# Binder substitutions against a DUF3253 domain-containing protein

The target is a DUF3253 domain-containing protein from Vineibacter terrae.

Target sequence: MDLLKAAATILAEVYRLARGSTKRTIGVQSVLDATGIDAVAAEAAIDLLVRQNLVIATNTPAHSVRLTAEGWKVANSRPTEESPKRRIRR

Starting minibinder sequence: SSEEEEEEDEIALAIGYYILKKKGKEEFVEKLLEASEEKLKAILKERVKGEEDAEIVLKKIDKWNKTTLLARLFYYIYKQSQ

Co-folded model of the target and the binder:
Amino acid sequence: MDLLKAAATILAEVYRLARGSTKRTIGVQSVLDATGIDAVAAEAAIDLLVRQNLVIATNTPAHSVRLTAEGWKVANSRPTEESPKRRIRR
Amino acid sequence: SSEEEEEEDEIALAIGYYILKKKGKEEFVEKLLEASEEKLKAILKERVKGEEDAEIVLKKIDKWNKTTLLARLFYYIYKQSQ
């Protein structure tokens, strides 16, 4: 699984576990359990998400995470009238 | 499962777009977003040369939609610029 796909899977799971809230802190172990992503790969993906300000994490390596406003926007990329699908459709 | 995979590819694309814009590659990325699937396949086939997963990518590339092509291409652009 490439790094961007791993980060996407983790971000989506954080969004789901937080029920879309930027105020709810999610344990990293819960994300690992739900996604099945290897702990080393997940550490790299979470680090990418933190560096890009898509999540905020505690500790290094991370013990828990929560969405930022930007992470919420990225994870909430559902089809809408302004969907990225229009921009990339053929 | 197929719908979940498409959603994850869309999120991966968005993450890659965000990263590459921040790295000052916005104009290049915008041109890729507008490129045809055939052009994206050609670019990705070149980018994957020397990657450990090249054989897997080349086996699947003709089945991928534009979202998946872009998500994978943005990954290699990011990885190779490190």

All structures and binding outcomes described here are computed, not measured.

## Helix 1 and the target's C-terminal tail

The first mutant, E10->Y, replaces a glutamate in binder helix 1 that forms a salt bridge with target K85. Predicted affinity falls. The tyrosine lies against target S77, R78 and P79 and hydrogen-bonds to the S77 backbone, but this apparently does not repay the lost charge pair.

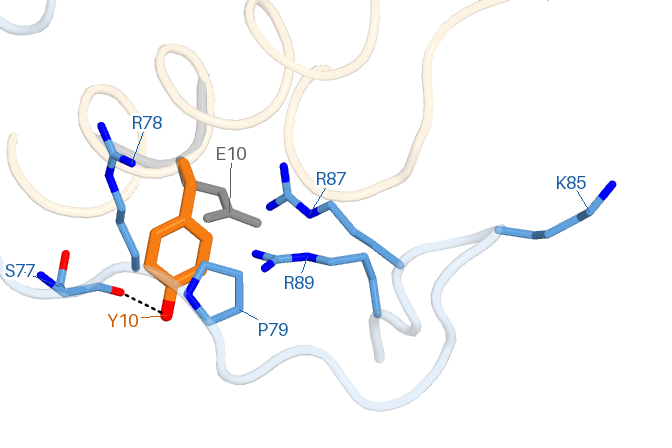
E10->Y, with the old side chain in gray, the new one in orange and target residues, including S77, R78, P79 and K85, in blue. In every panel, a dashed line is a polar contact in that particular model; a bond that most other predictions lack is treated as absent in the text.

In E30->V + T67->W, the helix 2 glutamate originally pairs with target R87, while the helix 5 threonine only grazes target I88. The result is a large fall in predicted affinity. V30 has no stable partner, W67 rests on target P84, and binder E8 loses its packing on target K5. Either the missing salt bridge or the bulky indole could be responsible.

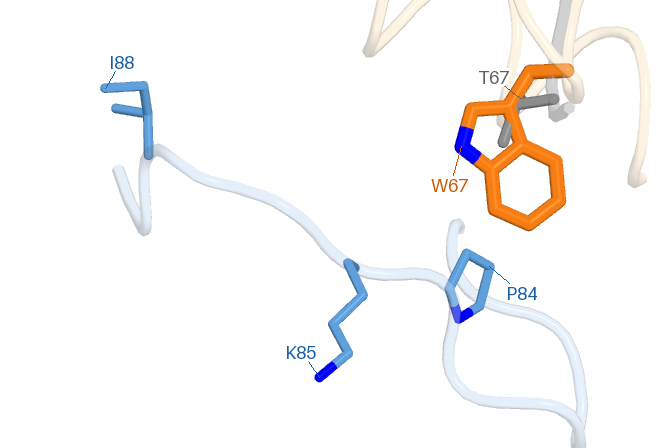
T67->W with target P84, K85 and I88.

E8->Q + I19->F + K22->M + E38->A alters three interface residues. Binder E8 lies against target K5 and T9, I19 against target L48 and Q52, and K22 hydrogen-bonds to the Q52 backbone; E38 makes no lasting contact. Predicted affinity falls steeply. No reliable bound arrangement emerges, so contacts cannot identify the cause.

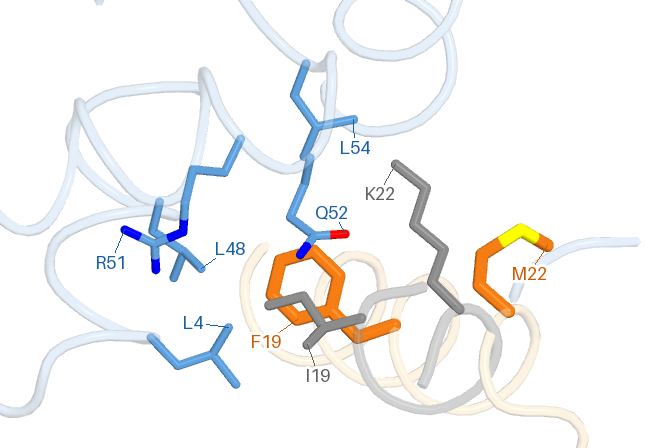
I19->F and K22->M near target L48, R51, Q52 and L54.

E10->N + K22->Y changes the binder's partners for target K85 and the Q52 backbone together. Here too predicted affinity falls sharply, and the binder cannot be placed with confidence. Lost charge at position 10 or a bulky ring at 22 may contribute, but the effects are not separable.

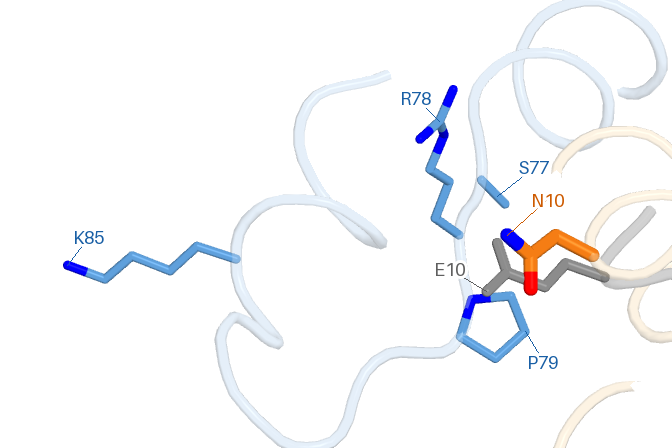
E10->N with target S77, R78, P79 and K85.

## Helix 1 against the target's N-terminal helix

E8->I acts alone on the glutamate beside target K5 and T9. Predicted affinity rises, and this mutant replaces the starting sequence as the best design so far. The isoleucine packs against target K5 and A8, while binder E10 gains a salt bridge to target R89. An alanine methyl group and the aliphatic stem of a lysine probably suit a hydrophobic neighbor better than a carboxylate.

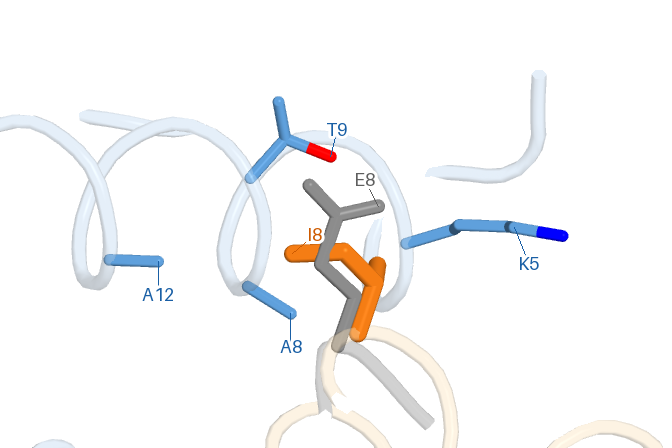
E8->I with target K5, A8, T9 and A12.

E4->R reverses the charge of a binder residue with no persistent contact. Predicted affinity is essentially unchanged, and the substitution is not kept. R4 does pair with target E13, but a salt bridge at the interface edge, competing with water, may be worth little.

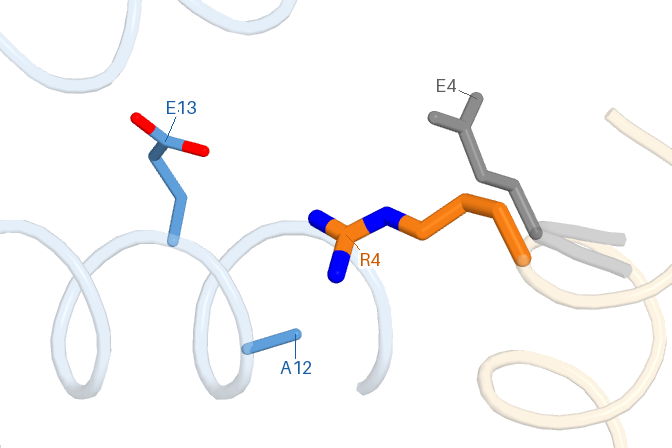
E4->R with target A12 and E13.

E7->Y + N65->S changes two more binder residues that lack stable contacts, in helix 1 and a loop. With this pair predicted affinity rises, and both are carried forward. Y7 packs against target A12 and R78 and hydrogen-bonds to the backbone of target A75, while binder I11 gains packing on target A12. S65 remains out of contact. The tyrosine, combining a broad ring with a polar tip, is the likelier contributor, although it is not tested alone.

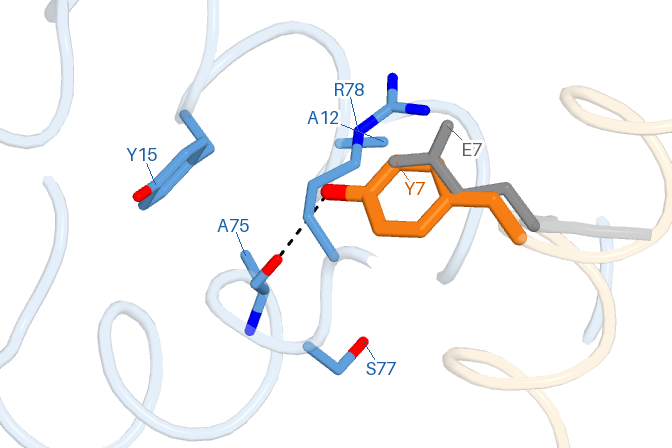
E7->Y with target A12, Y15, A75, S77 and R78.

## Helix 5 and the Q52–V74 surface of the target

T67->L returns to the threonine that brushes target I88. Relative to the best design so far, predicted affinity falls. The leucine packs on I88, but binder L13 stops doing so, suggesting that one contact merely displaces another. Both larger hydrophobic residues tried at 67 thus occur in mutants predicted to bind less well.

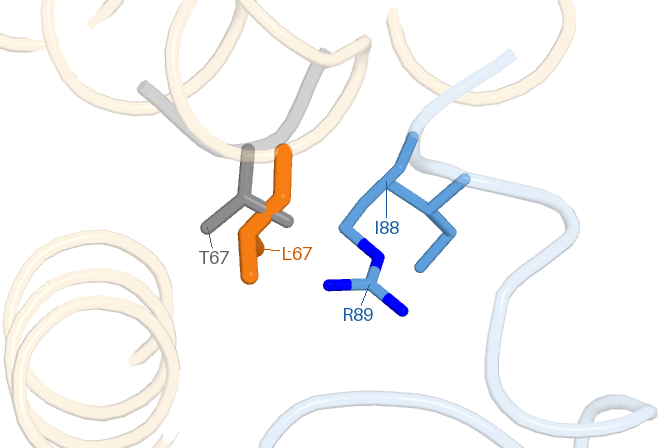
T67->L with target I88 and R89.

A14->K + Y18->R + L70->I + R72->K spans helices 1 and 5. Beforehand, binder A14 just reaches target V74, Y18 packs on it, L70 lies against target I88, and R72 pairs with target D2. Predicted affinity rises, making this the best design so far. K14 now covers V74, while R18 hydrogen-bonds to the backbone of target Q52, packs on target L54 and forms a salt bridge with target E70. K72 preserves the D2 pairing, and binder E5 gains a bridge to target K5. Binder I70 and L13 both lose I88, so that tail contact seems dispensable. Long basic side chains plausibly suit this mixed hydrophobic and acidic surface, though no single substitution can be credited.

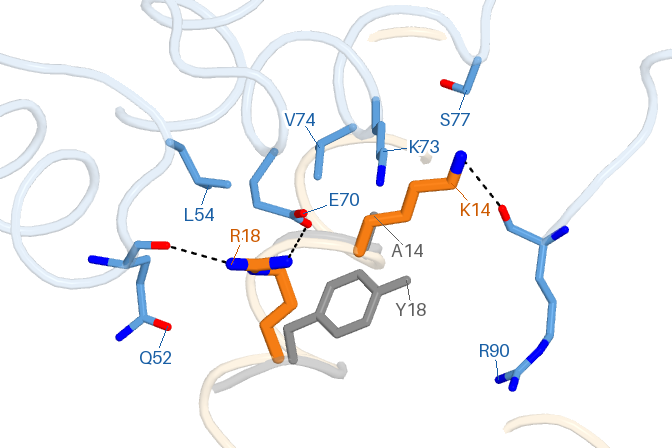
Y18->R and A14->K with target Q52, L54, E70 and V74.

The next mutant is E4->R + I19->P + E55->P + Y78->I. Binder E4 by now pairs with target R78, and I19 packs on target L48 and Q52; E55 has no regular partner, and Y78 skims target L3 and L48. A large fall in predicted affinity follows. R4 switches to target E13, P19 scarcely reaches Q52, neither P55 nor I78 holds a contact, and binder K22 loses its hydrogen bond to Q52. Proline lacks the backbone NH that a helix uses, so placing it in helices 1 and 4 may distort the binder as well as remove packing.

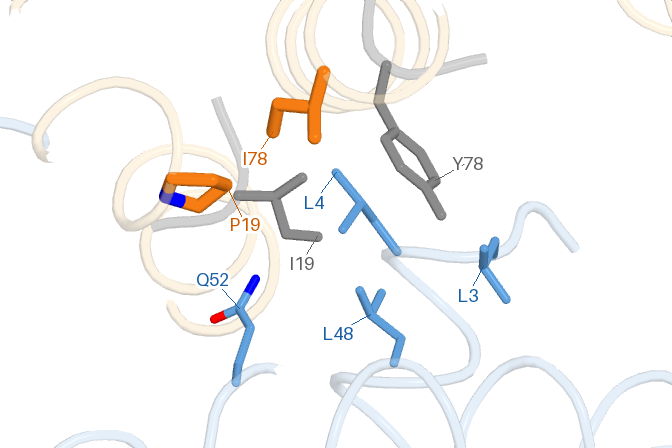
I19->P and Y78->I with target L3, L4, L48 and Q52.

## The contact face of helix 1 and neighboring helix 2

I11->V + E30->Q shortens an isoleucine that touches target A8, A12 and A75, and neutralizes a glutamate that no longer has a stable partner. Predicted affinity holds roughly steady, and neither substitution is adopted. V11 retains only A8, and Q30 stays unengaged. The lost packing appears to cost little, for reasons the contacts do not reveal.

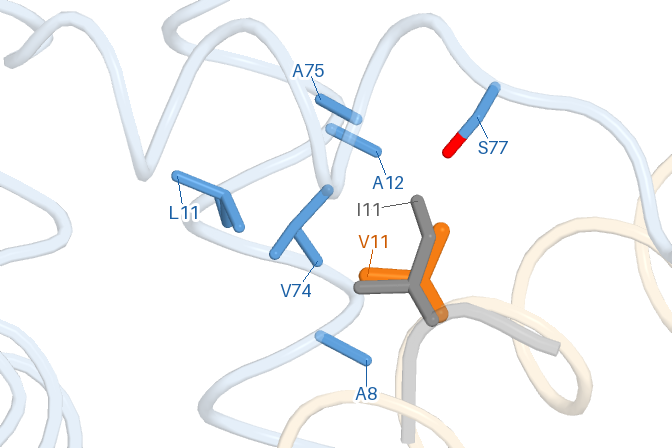
I11->V with target A8, A12 and A75.

Y7->E + I8->E + K14->R + I19->P runs along the contact face. Binder Y7 engages target A12, A75 and R78; I8 engages target K5, A8 and T9; K14 covers target V74; and I19 meets target L48 and Q52. Predicted affinity falls drastically, and no dependable complex is obtained. Restoring two glutamates while inserting a helical proline offers a likely explanation, leaving the effect of R14 itself unknown.

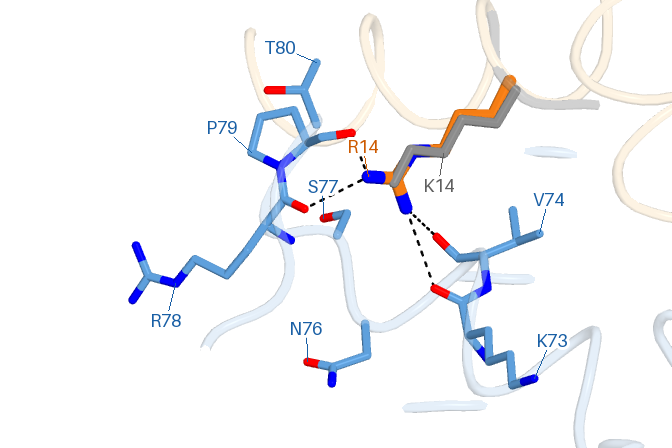
K14->R near target K73, V74, S77 and R78.

In E10->L + L33->F, both original residues are now marginal, with binder E10 grazing target S77 and L33 grazing target R90. There is no appreciable shift in predicted affinity, and the pair is set aside. L10 packs on target S77 and R87, and F33 on target I88. The tail may be too mobile to reward such packing. Unlike in the first mutant, E10 here has no salt bridge to lose, which may explain the tolerance.

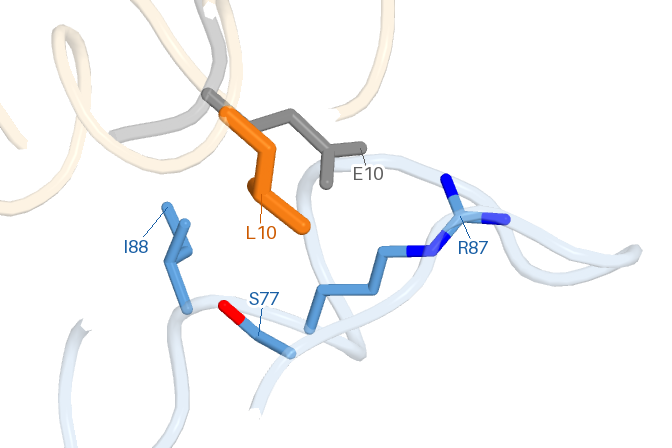
E10->L with target S77, R87 and I88.

E3->D + Y7->K + A12->Y + E30->D changes two unengaged glutamates, the tyrosine that meets target A12, A75 and R78, and binder A12, which sits against target L4. This combination makes predicted affinity fall. D3 stays free, K7 only skims target Y15 and A75, and D30 pairs with target R87. Y12 packs on target D2, L4 and K5 and hydrogen-bonds to D2, yet binder I8 loses target K5 and A8, and binder I15 loses target L4. The ring at 12 may wedge the helices apart, or losing the ring at 7 may loosen them.

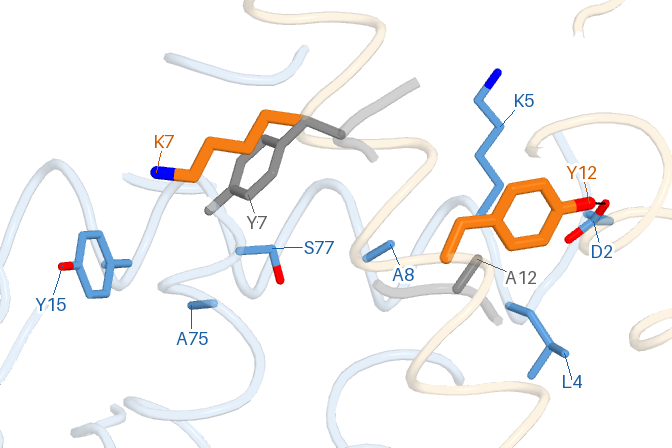
Y7->K and A12->Y with target D2, L4, K5, Y15 and A75.

K22->T + E30->D replaces the lysine hydrogen-bonded to target Q52 and the unengaged helix 2 glutamate. Predicted affinity hardly moves, so the best design so far stands. Neither new residue keeps a contact. The K22 hydrogen bond therefore seems dispensable, and its loss alone is unlikely to explain the earlier large falls.

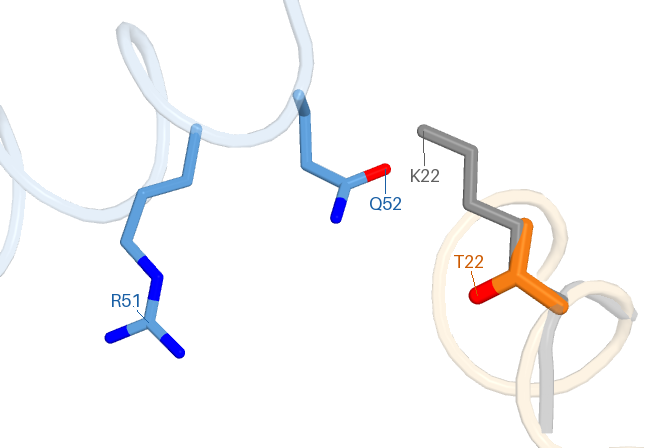
K22->T with target R51 and Q52.

L33->M exchanges the helix 2 leucine that lightly touches target R90. The mutant is level with its parent in predicted affinity and is not retained. The methionine finds no stable partner, consistent with a peripheral position.

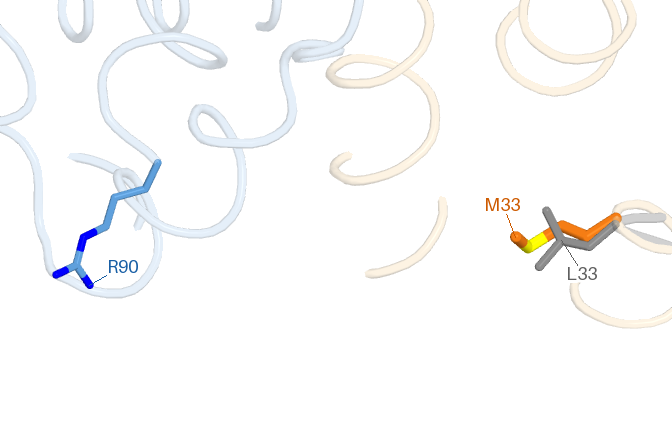
L33->M with target R90.

## The interface as a whole

The best design overall carries E7->Y + E8->I + A14->K + Y18->R + N65->S + L70->I + R72->K. Its predicted affinity is far above that of the starting design, and its interface is modelled with confidence.

Final sequence: SSEEEEYIDEIALKIGYRILKKKGKEEFVEKLLEASEEKLKAILKERVKGEEDAEIVLKKIDKWSKTTLIAKLFYYIYKQSQ

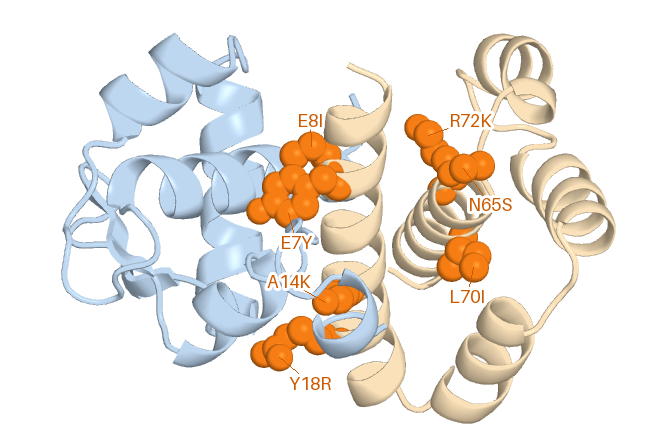
The final complex, with the target in pale blue, the binder in pale orange and side chains that differ from the start as orange spheres.

The predictions favor a binder whose intact helix 1 lays a mostly hydrophobic face against the target's helices. Isoleucine at 8 has the clearest support, covering target K5, A8 and T9. Tyrosine at 7 reaches target A12, A75 and R78, and isoleucine or valine at 11 meets target A8. Alanine at 12 fits beside target L4, while isoleucines at 15 and 19 together cover target L4, A7, A8, L48 and L54.

Around this face, the favored design has long basic residues at 14 and 18 for target V74 and E70, and acidic residues at 4, 5 and 9 for target R78 and K5. Helix 5 supplies a basic residue at 72 for target D2 and a tyrosine at 75 for target D2, L3 and L4.

The predictions argue against helical prolines, charged residues at 7 and 8, and bulk at 67 or possibly 12, although much of this evidence comes from combined substitutions. Added packing on the target's C-terminal tail brings no predicted gain.